Substitutions in a nanobody directed at a Streptomyces DUF2004 domain-containing protein

Target sequence, possibly a single domain of the protein: MLLLGTGDRVQARRLLPRLRRAVEDSAVLQQRAVEAVVHRFSTAPPTEEELTQSHADLLLDTVVVDDEREVVLHLNDSCGEHIMDGYWPAVRFDAQNQVADVTIET

Starting nanobody (VHH): QVQLVESGGGLVQAGGSLRLSCAASGITVENFAMAWYRQDPGKQRALVARIKFGDSTTYDDSVKGRFTISRDNAKNTVHLQMNSLKPEDTAVYYCNARPFFSSADYWGQGTQVTVSS

Co-folded model of the target and the binder:
């Protein structure tokens, strides 16, 4: 799913270029997002098994652009024996597609 | 390397209390689902208590109101306060760590709890 974080037509036009770039870069962003979640919520460093399993289990659900420079990827925890019912990770990227924040959403 | 080290087990009379501790290294207990399991001879390990993201807790029905799981993030430890102990609480107790978004498990070596009548 692709979302703009505004109902205003003028603001939506300002956000579209960032959304377009995020879609074009989505494979890299998804890989970085999964790795950021694993690094935040697993061993330091993560094991190879944890990384492989997390890439299989954490799937990109929604791309949200609510700022001209940043993008947020929401991941779906639907493919494994996860214990986080009703919660999902989200990863915010800066203008250079680097991880700026990892959060847990409800 | 993940290491979970249990302590605080031992022999106690029925009606008594014990406090189990799990010291973790290689993980941050705040970022994992932490749990205590018990194992009876010849049986599979059974969940006793779990503390999850945001300190949400779950308990086996047999221990509700008697046992309390807690987390000390500053010391990177997890505790099980065991009150009103009964002989049937006798078992080996294991600390368990599970990442929030992975099914990988990490286990301690266990601590014996023995409750005499």
């Amino acid at each position: 799913m692709l979302l703009l974080g505004t109902g205003d037509r003028v603001q939506a036009r300002r956000l579209l270029p960032r959304l377009r770039r995020a879609v074009e870069d989505s494979a890299v962003l998804q890989q970085r997002a999964v790795e950021a979640v694993v690094h935040r919520f697993s061993t330091a460093p993560p094991t190879e098994e944890e990384l492989t399993q997390s890439h299989a289990d954490l799937l990109l659900d929604t791309v949200v652009v609510d700022d001209e420079r940043e993008v947020v990827l929401h991941l779906n925890d639907s493919c494994g024996e996860h214990i986080m019912d009703g919660y999902w990770p989200a990863v915010r990227f800066d203008a250079q597609n680097q991880v700026a924040d990892v959060t847990i959403e409800t | 390397q993940v290491q979970l080290v249990e302590s605080g087990g031992g022999l106690v009379q029925a009606g008594g209390s014990l406090r189990l501790s799990c010291a973790a290294s290689g993980i941050t207990v705040e970022n994992f689902a932490m749990a205590w399991y018990r194992q009876d001879p010849g049986k599979q390990r059974a969940l006793v208590a779990r503390i999850k993201f945001g300190d949400s807790t779950t308990y086996d029905d047999s221990v509700k109101g008697r046992f309390t799981i807690s987390r000390d993030n500053a010391k990177n430890t997890v505790h099980l306060q065991m009150n009103s102990l009964k002989p049937e609480d006798t078992a080996v107790y294991y600390c368990n760590a599970r990442p929030f978004f992975s099914s990988a498990d990490y286990w301690g070596q266990g601590t014996q709890v023995t409750v005499s009548s």

The target site combines helical residues Val37, Val38, Arg40 and Phe41, loop residues Ser42, Thr43, Glu81, His82, Ile83, Met84 and Tyr87, and strand residues Trp88, Pro89 and Ile104. The starting binder reaches it with all three CDR loops. Numbering runs sequentially along each chain rather than by an antibody scheme. All structures and binding outcomes here are computed, not measured.

Design 1. Phe101Leu, in the binder's CDR3, sends predicted affinity down from the starting level. Phe101 lies against the target's Val37, Phe41, Leu58, Asp77, Met84, Pro89 and Ile104, whereas the leucine variant cannot be placed reliably. The smaller side chain may be unable to span that broad, mostly hydrophobic patch. The starting nanobody remains the best design so far.

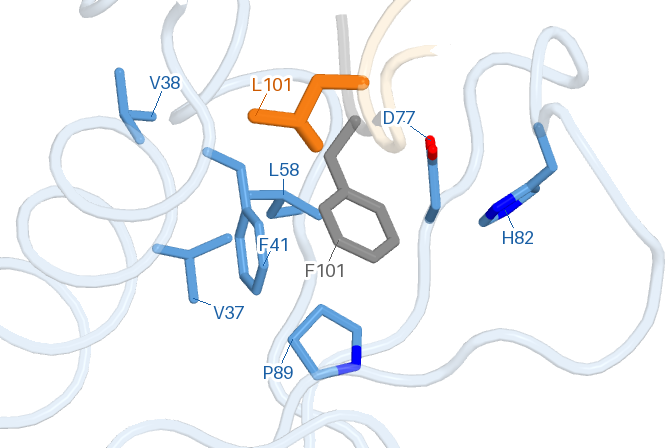
Phe101Leu near target Val37, Phe41, Leu58 and Pro89, with the old side chain gray, the new one orange and target residues blue. Each close-up shows one of several predicted models, with close polar atoms joined by dashes; the text follows the consensus of the predictions, so the two can differ.

Design 2. I'd call Ala33Val with Phe101Leu a predicted winner for binding. The binder shifts: CDR1 position 33 moves from target Ile83 to Met84, and Leu101 keeps only Phe41 from the old patch. Binder Arg98 now meets Met84, while Phe100 trades packing on Met84 for a backbone hydrogen bond to it and adds Ile83. Binder Phe32 leaves Ser42. Since leucine alone loses, the larger hydrophobic side chain at 33 seems to make this arrangement work. Both substitutions carry forward.

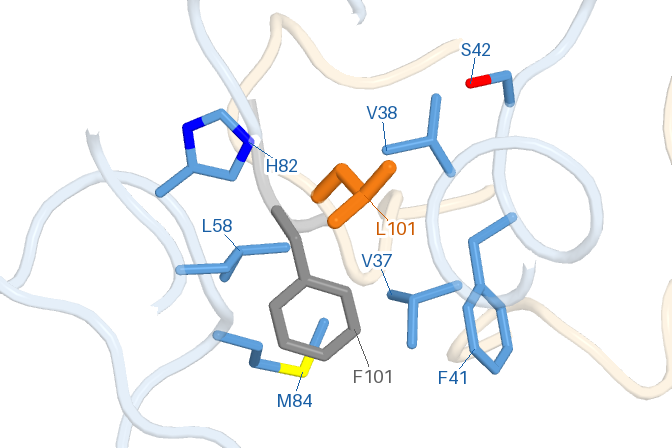
Phe101Leu near target Val38, Phe41 and Met84.

Design 3. Our model estimates that Lys52Met, in CDR2, leaves binding about unchanged. Lysine only grazes target Tyr87 and methionine rests against it, but binder Ser102 loses a hydrogen bond to the target's Glu81 backbone. The gain and loss may cancel. Lys52 stays.

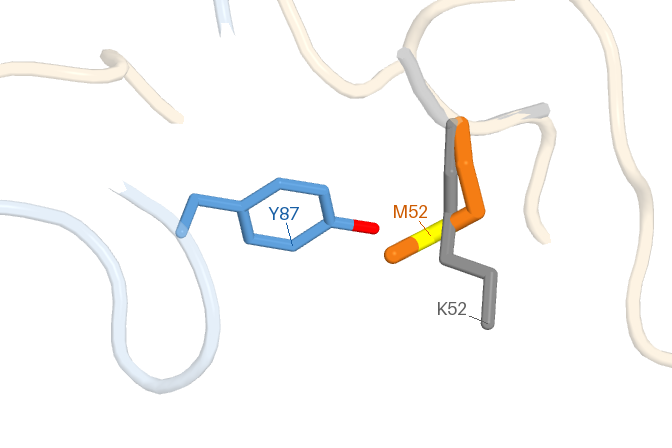
Lys52Met beside target Tyr87.

Design 4. With the best design so far as the baseline, Leu101Phe with Ser102Phe lowers predicted affinity. These CDR3 positions had supplied packing on target Phe41 and His82 and hydrogen bonds to the backbone of Glu81 and His82. The variant has no dependable placement. Adjacent rings may crowd the loop, though neither can be blamed separately. The pair is dropped.

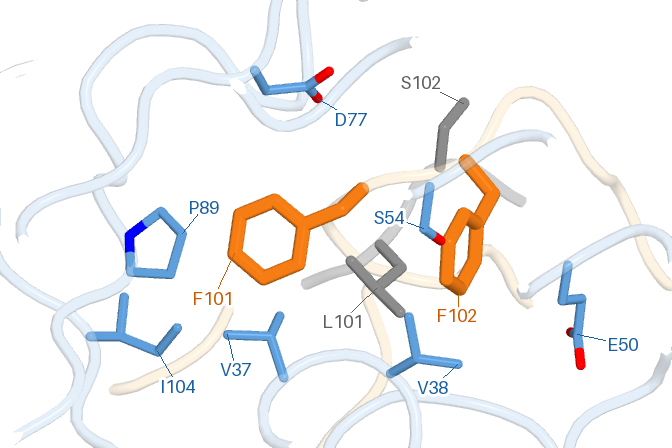
Leu101Phe and Ser102Phe with target Val37, Val38, Asp77 and Pro89.

Design 5. With Ile27Thr and Phe32Ser introduced in CDR1, predicted affinity falls sharply. Binder Phe32 had leaned on target Thr43, with Ile27 brushing it, and the variant finds no convincing position. Small polar side chains may remove useful packing or unsettle CDR1 itself. Neither is kept.

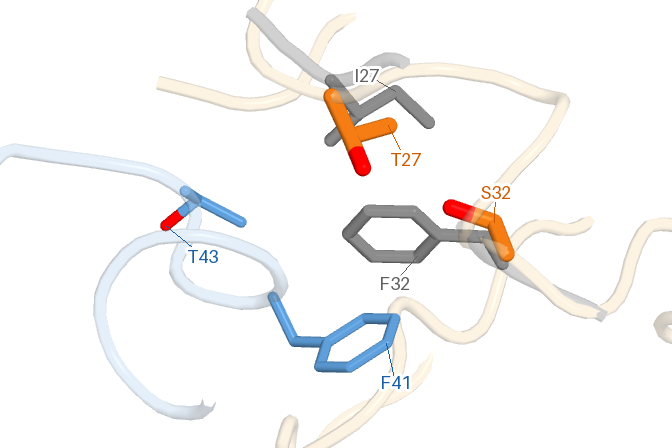
Ile27Thr and Phe32Ser overlaid on the earlier design's pose, near target Phe41 and Thr43.

Design 6. Taken on its own, Lys52Asp is predicted to favor binding. Where lysine hardly reached target Tyr87, aspartate forms a hydrogen bond with it. A carboxylate is a good acceptor for a tyrosine hydroxyl, which may explain why it helps where methionine's packing does not. Asp52 joins the best design so far.

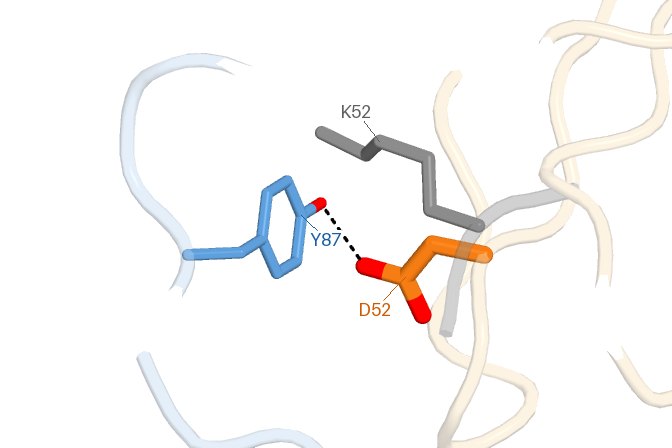
Lys52Asp beside target Tyr87.

Design 7. Ser102Asn sends predicted affinity far down. Asparagine keeps serine's backbone pairing with target His82, adds hydrogen bonds to the backbone of Glu81 and Ile83, and packs against Glu81, His82 and Ile83. However, binder Val2 and Phe32 leave target Thr43, and Leu101 leaves Phe41. In this background, the local gain apparently costs contacts across the site. Ser102 stays.

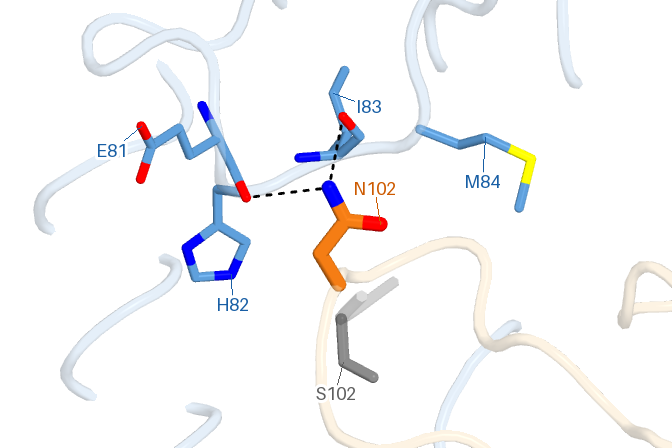
Ser102Asn beside target Glu81, His82, Ile83 and Met84.

Design 8. I'd call Pro99Ser, in CDR3, a predicted loser for binding. Proline skims target Met84, and serine is similarly loose against Phe41, Glu50 and Met84. Binder Phe32 slides from Thr43 to Ser42, Phe53 moves from Met84 to Phe41, Phe100 picks up Met84, and Tyr106 lets go of Thr43. Proline restricts the backbone, so its likely role is holding the loop in shape. It is retained.

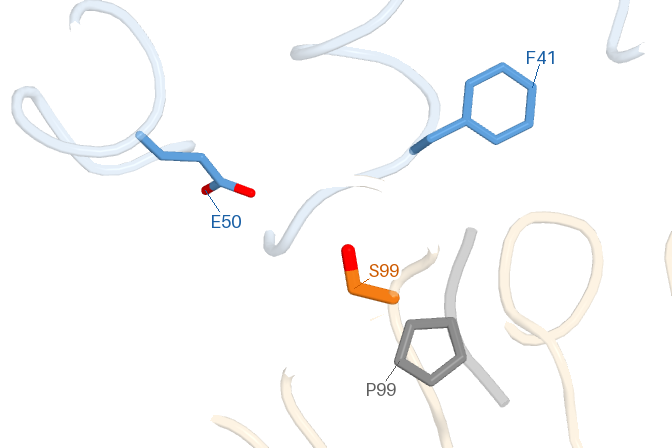
Pro99Ser with target Phe41 and Glu50.

Design 9. Our model estimates that Asp52Asn with Phe53Leu greatly diminishes binding. In CDR2, Asn52 loses the hydrogen bond to target Tyr87, while Leu53 keeps Tyr87 and Ile104 but no longer reaches Met84. A weaker acceptor and a smaller hydrophobic surface could each contribute. Both are discarded.

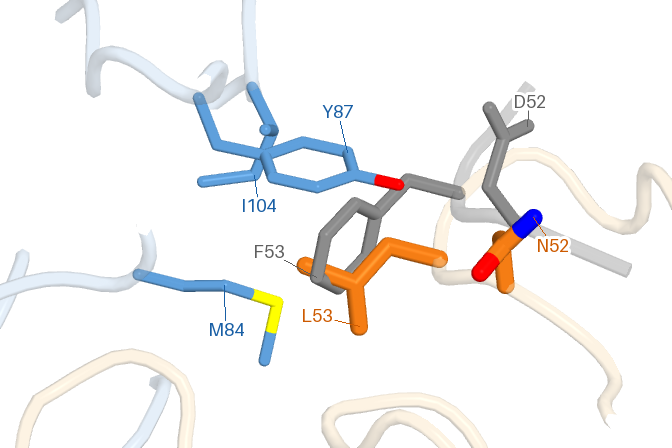
Asp52Asn and Phe53Leu near target Met84, Tyr87 and Ile104.

Design 10. Measured against the best design so far in the computation, Arg98Glu raises predicted affinity. Either side chain at this CDR3 position packs against target Met84. The differences appear in CDR2, where binder Arg50 gains a hydrogen bond to target Tyr87 and Asp52 adds packing against it. The charge reversal may act indirectly on the binder's loops, but the contacts do not establish a cause. Glu98 carries forward.

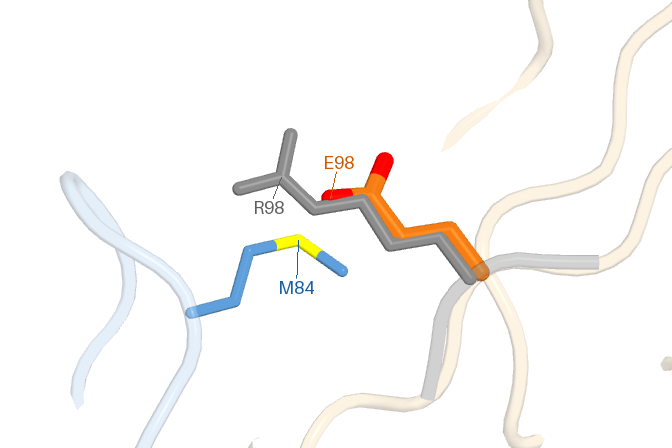
Arg98Glu beside target Met84.

Design 11. With Phe100Ser and Leu101Val introduced, predicted affinity falls steeply. Binder Phe100 had nestled among target Phe41, Ile83, Tyr87, Pro89 and Ile104, its backbone bonded to Met84, while Leu101 also touched Phe41. No trustworthy complex emerges, plausibly because shrinking both side chains empties the hydrophobic center of the interface. The pair is set aside.

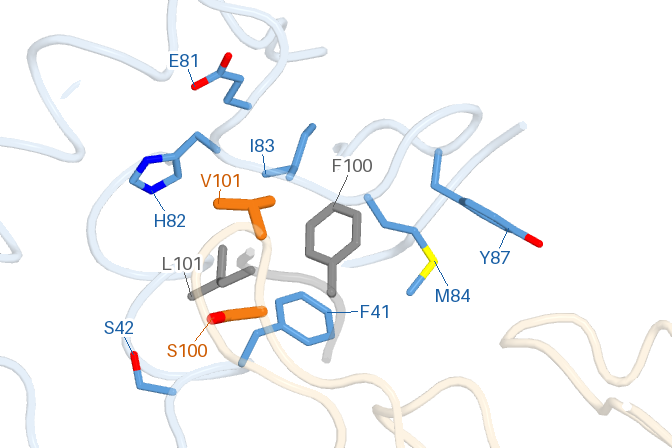
Phe100Ser and Leu101Val overlaid on the earlier design's pose, near target Phe41, Ile83, Met84 and Tyr87.

Design 12. By itself, Phe100Asn is predicted to strongly disfavor binding. Again the binder cannot be positioned with confidence, this time with Leu101 intact. A small polar amide is presumably a poor replacement for a ring surrounded by nonpolar target side chains. Phe100 stays.

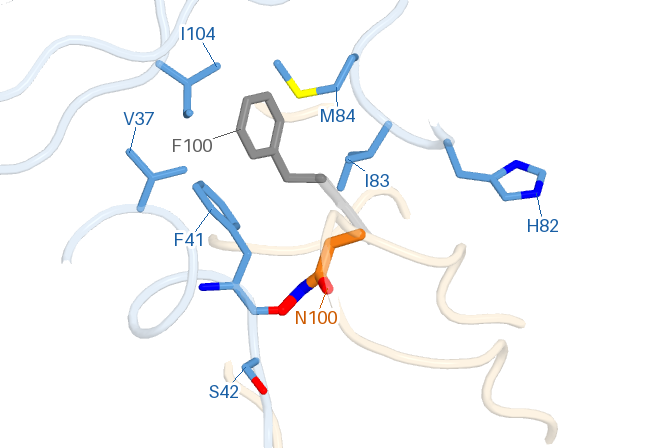
Phe100Asn near target Phe41, Ile83, Met84 and Ile104.

Design 13. Phe53Val with Leu101Tyr drives predicted affinity far down. Binder Phe53 had covered target Met84, Tyr87 and Ile104, and Leu101 had met Phe41; the variant's placement is uncertain. Valine may be too short, tyrosine too bulky, or both. Neither carries forward.

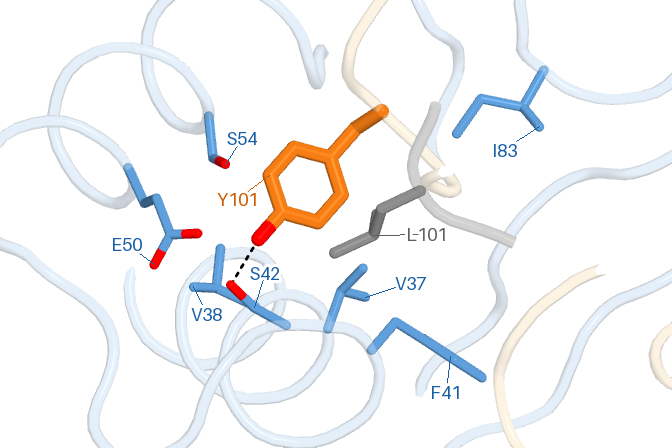
Leu101Tyr near target Val37, Val38 and Phe41.

Design 14. I'd call Asp52Trp with Ser102Asp a heavy loser for predicted binding. Trp52 packs on target Tyr87, but the hydrogen bonds to it from binder positions 52 and 50 disappear. Asp102 keeps backbone pairing with His82 and packs on Glu81 and His82, yet loses serine's side-chain bonds to their backbone. Aspartate normally cannot donate such bonds, and it brings negative charge beside Glu81. A new contact between binder Phe100 and target Trp88 evidently does not compensate. Both substitutions are dropped.

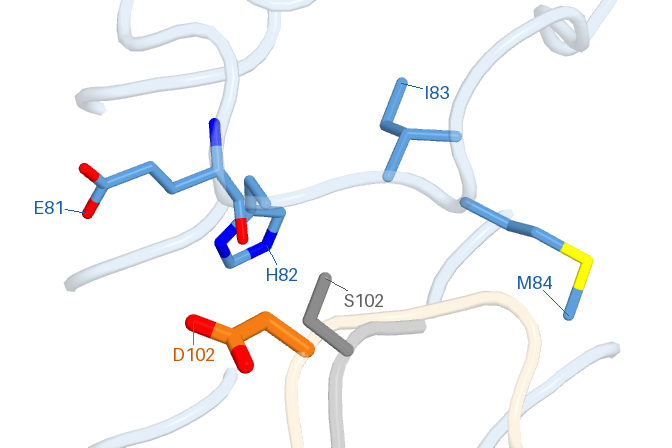
Ser102Asp beside target Glu81, His82, Ile83 and Met84.

Design 15. Our model estimates that Asn31Gly with Phe53Ser severely diminishes binding. Asn31, in CDR1, had hydrogen-bonded to target Arg40 and packed on Arg40 and Phe41. Removing its side chain along with the Phe53 ring leaves no reliable binding position, perhaps because CDR1 and CDR2 lose their footholds together. Both original residues stay.

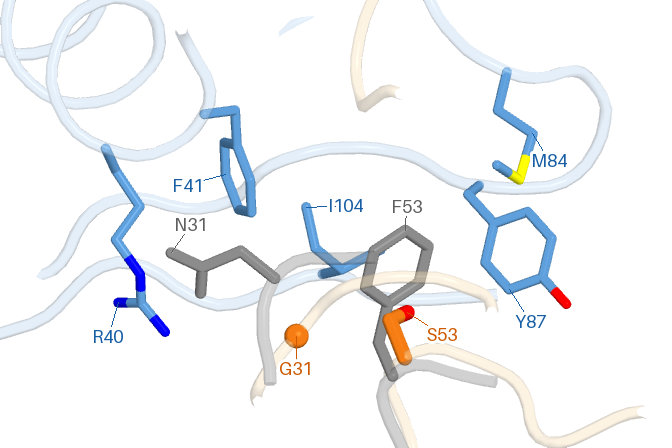
Asn31Gly and Phe53Ser overlaid on the earlier design's pose, near target Arg40, Phe41, Met84, Tyr87 and Ile104.

Design 16. Relative to the best design so far, Ala104Gln keeps predicted affinity near baseline. Neither side chain at this binder CDR3 position makes lasting contact with the target, which probably explains the indifference. Ala104 is retained.

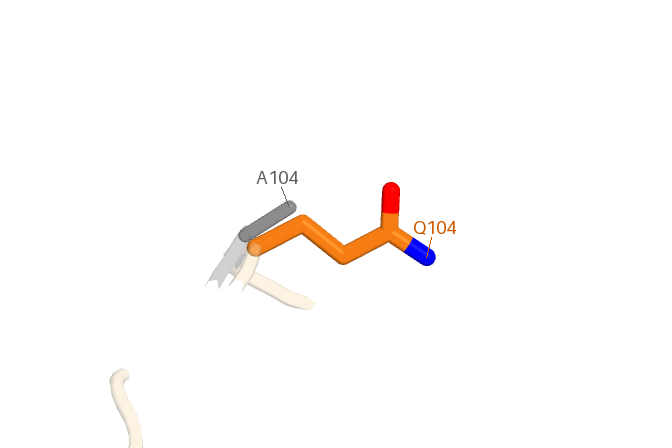
Ala104Gln, with no target residue close enough to be drawn.

Design 17. With Arg50Glu introduced in CDR2, predicted affinity holds roughly steady. Arginine's hydrogen bond to target Tyr87 is lost, and glutamate makes no consistent contact. That bond therefore seems dispensable, and is unlikely by itself to explain the gain from Arg98Glu. Arg50 stays.

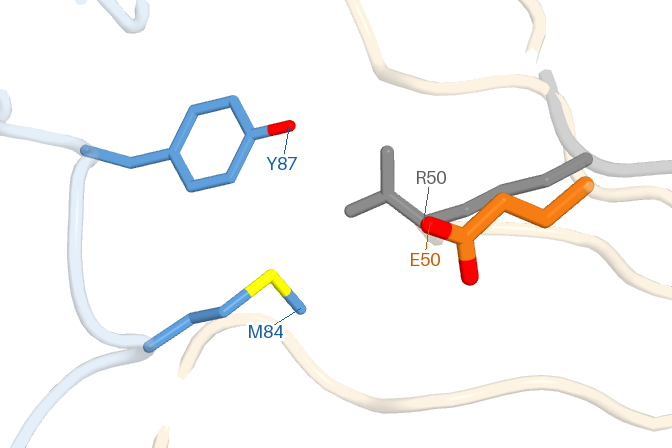
Arg50Glu with target Met84 and Tyr87.

Design 18. Taken together, Asp55Gly and Ser102Asn are predicted to favor binding. CDR2 position 55 has no stable target contact before or after. Asn102 bonds to the backbone of target Glu81 and Ile83, where serine reached Glu81 and His82, and extends packing from His82 to both neighbors. Its contacts match those in design 7, but without the losses elsewhere. Gly55, or the Glu98 acquired since, may let the binder accommodate it; these designs cannot distinguish them. Both substitutions carry forward.

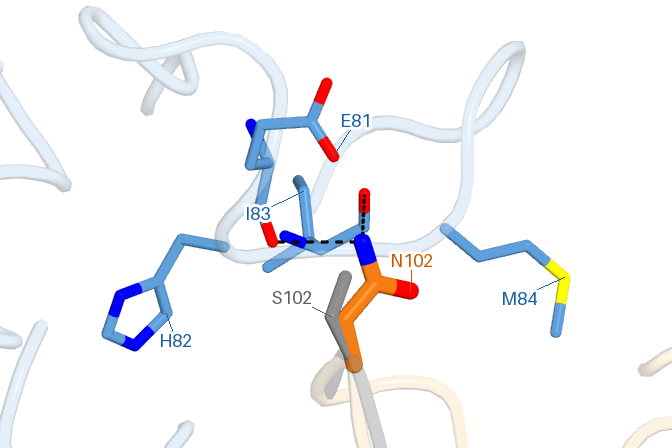
Ser102Asn beside target Glu81, His82, Ile83 and Met84.

Design 19. Asn102Tyr sends predicted affinity down. Tyrosine retains backbone pairing with target His82 and packing on Glu81 and His82, but gives up asparagine's side-chain hydrogen bonds and all contact with Ile83. The exposed backbone of this loop seems better matched by a compact donor than by a ring. Asn102 stays.

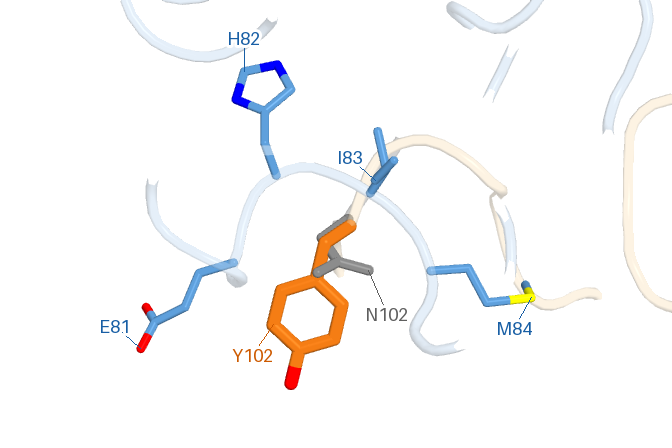
Asn102Tyr beside target Glu81, His82, Ile83 and Met84.

The best design overall is design 18, carrying Ala33Val, Lys52Asp, Asp55Gly, Arg98Glu, Phe101Leu and Ser102Asn. It is predicted to bind far better than the starting nanobody, with moderate confidence in the modelled interface.

Final sequence: QVQLVESGGGLVQAGGSLRLSCAASGITVENFVMAWYRQDPGKQRALVARIDFGGSTTYDDSVKGRFTISRDNAKNTVHLQMNSLKPEDTAVYYCNAEPFLNSADYWGQGTQVTVSS

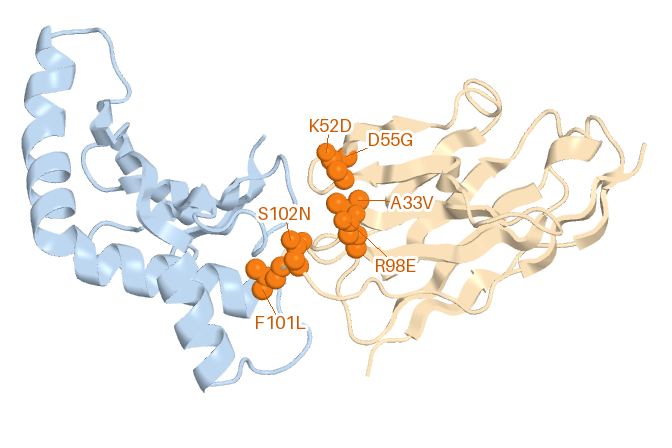
The whole final complex, with the target pale blue, the binder pale orange and side chains that differ from the start as orange spheres.

For this target, the predictions favor a hydrophobic center with well-placed polar contacts around it. Binder Phe100 carries that center, among target Phe41, Ile83, Tyr87, Pro89 and Ile104. Phe53 covers Met84, Tyr87 and Ile104, although it was only ever replaced alongside another residue. Leu101 meets Val38 and Phe41 and is favored when paired with Val33, which sits against Met84. Pro99 probably shapes CDR3, and glutamate is preferred to arginine at 98.

At the edges, the predictions favor an acceptor, aspartate, at binder position 52 for target Tyr87, and a small neutral donor at 102 for the Glu81 to Ile83 backbone, with asparagine succeeding only in the background containing Gly55 and Glu98. Asn31 and Phe32 hold the side formed by target Arg40, Phe41 and Thr43, while binder positions 50 and 104 tolerate the changes tried. The predictions argue against shrinking the interface phenylalanines or making them polar, placing a ring or an acid at 102, and adding local contacts at the expense of those across the site.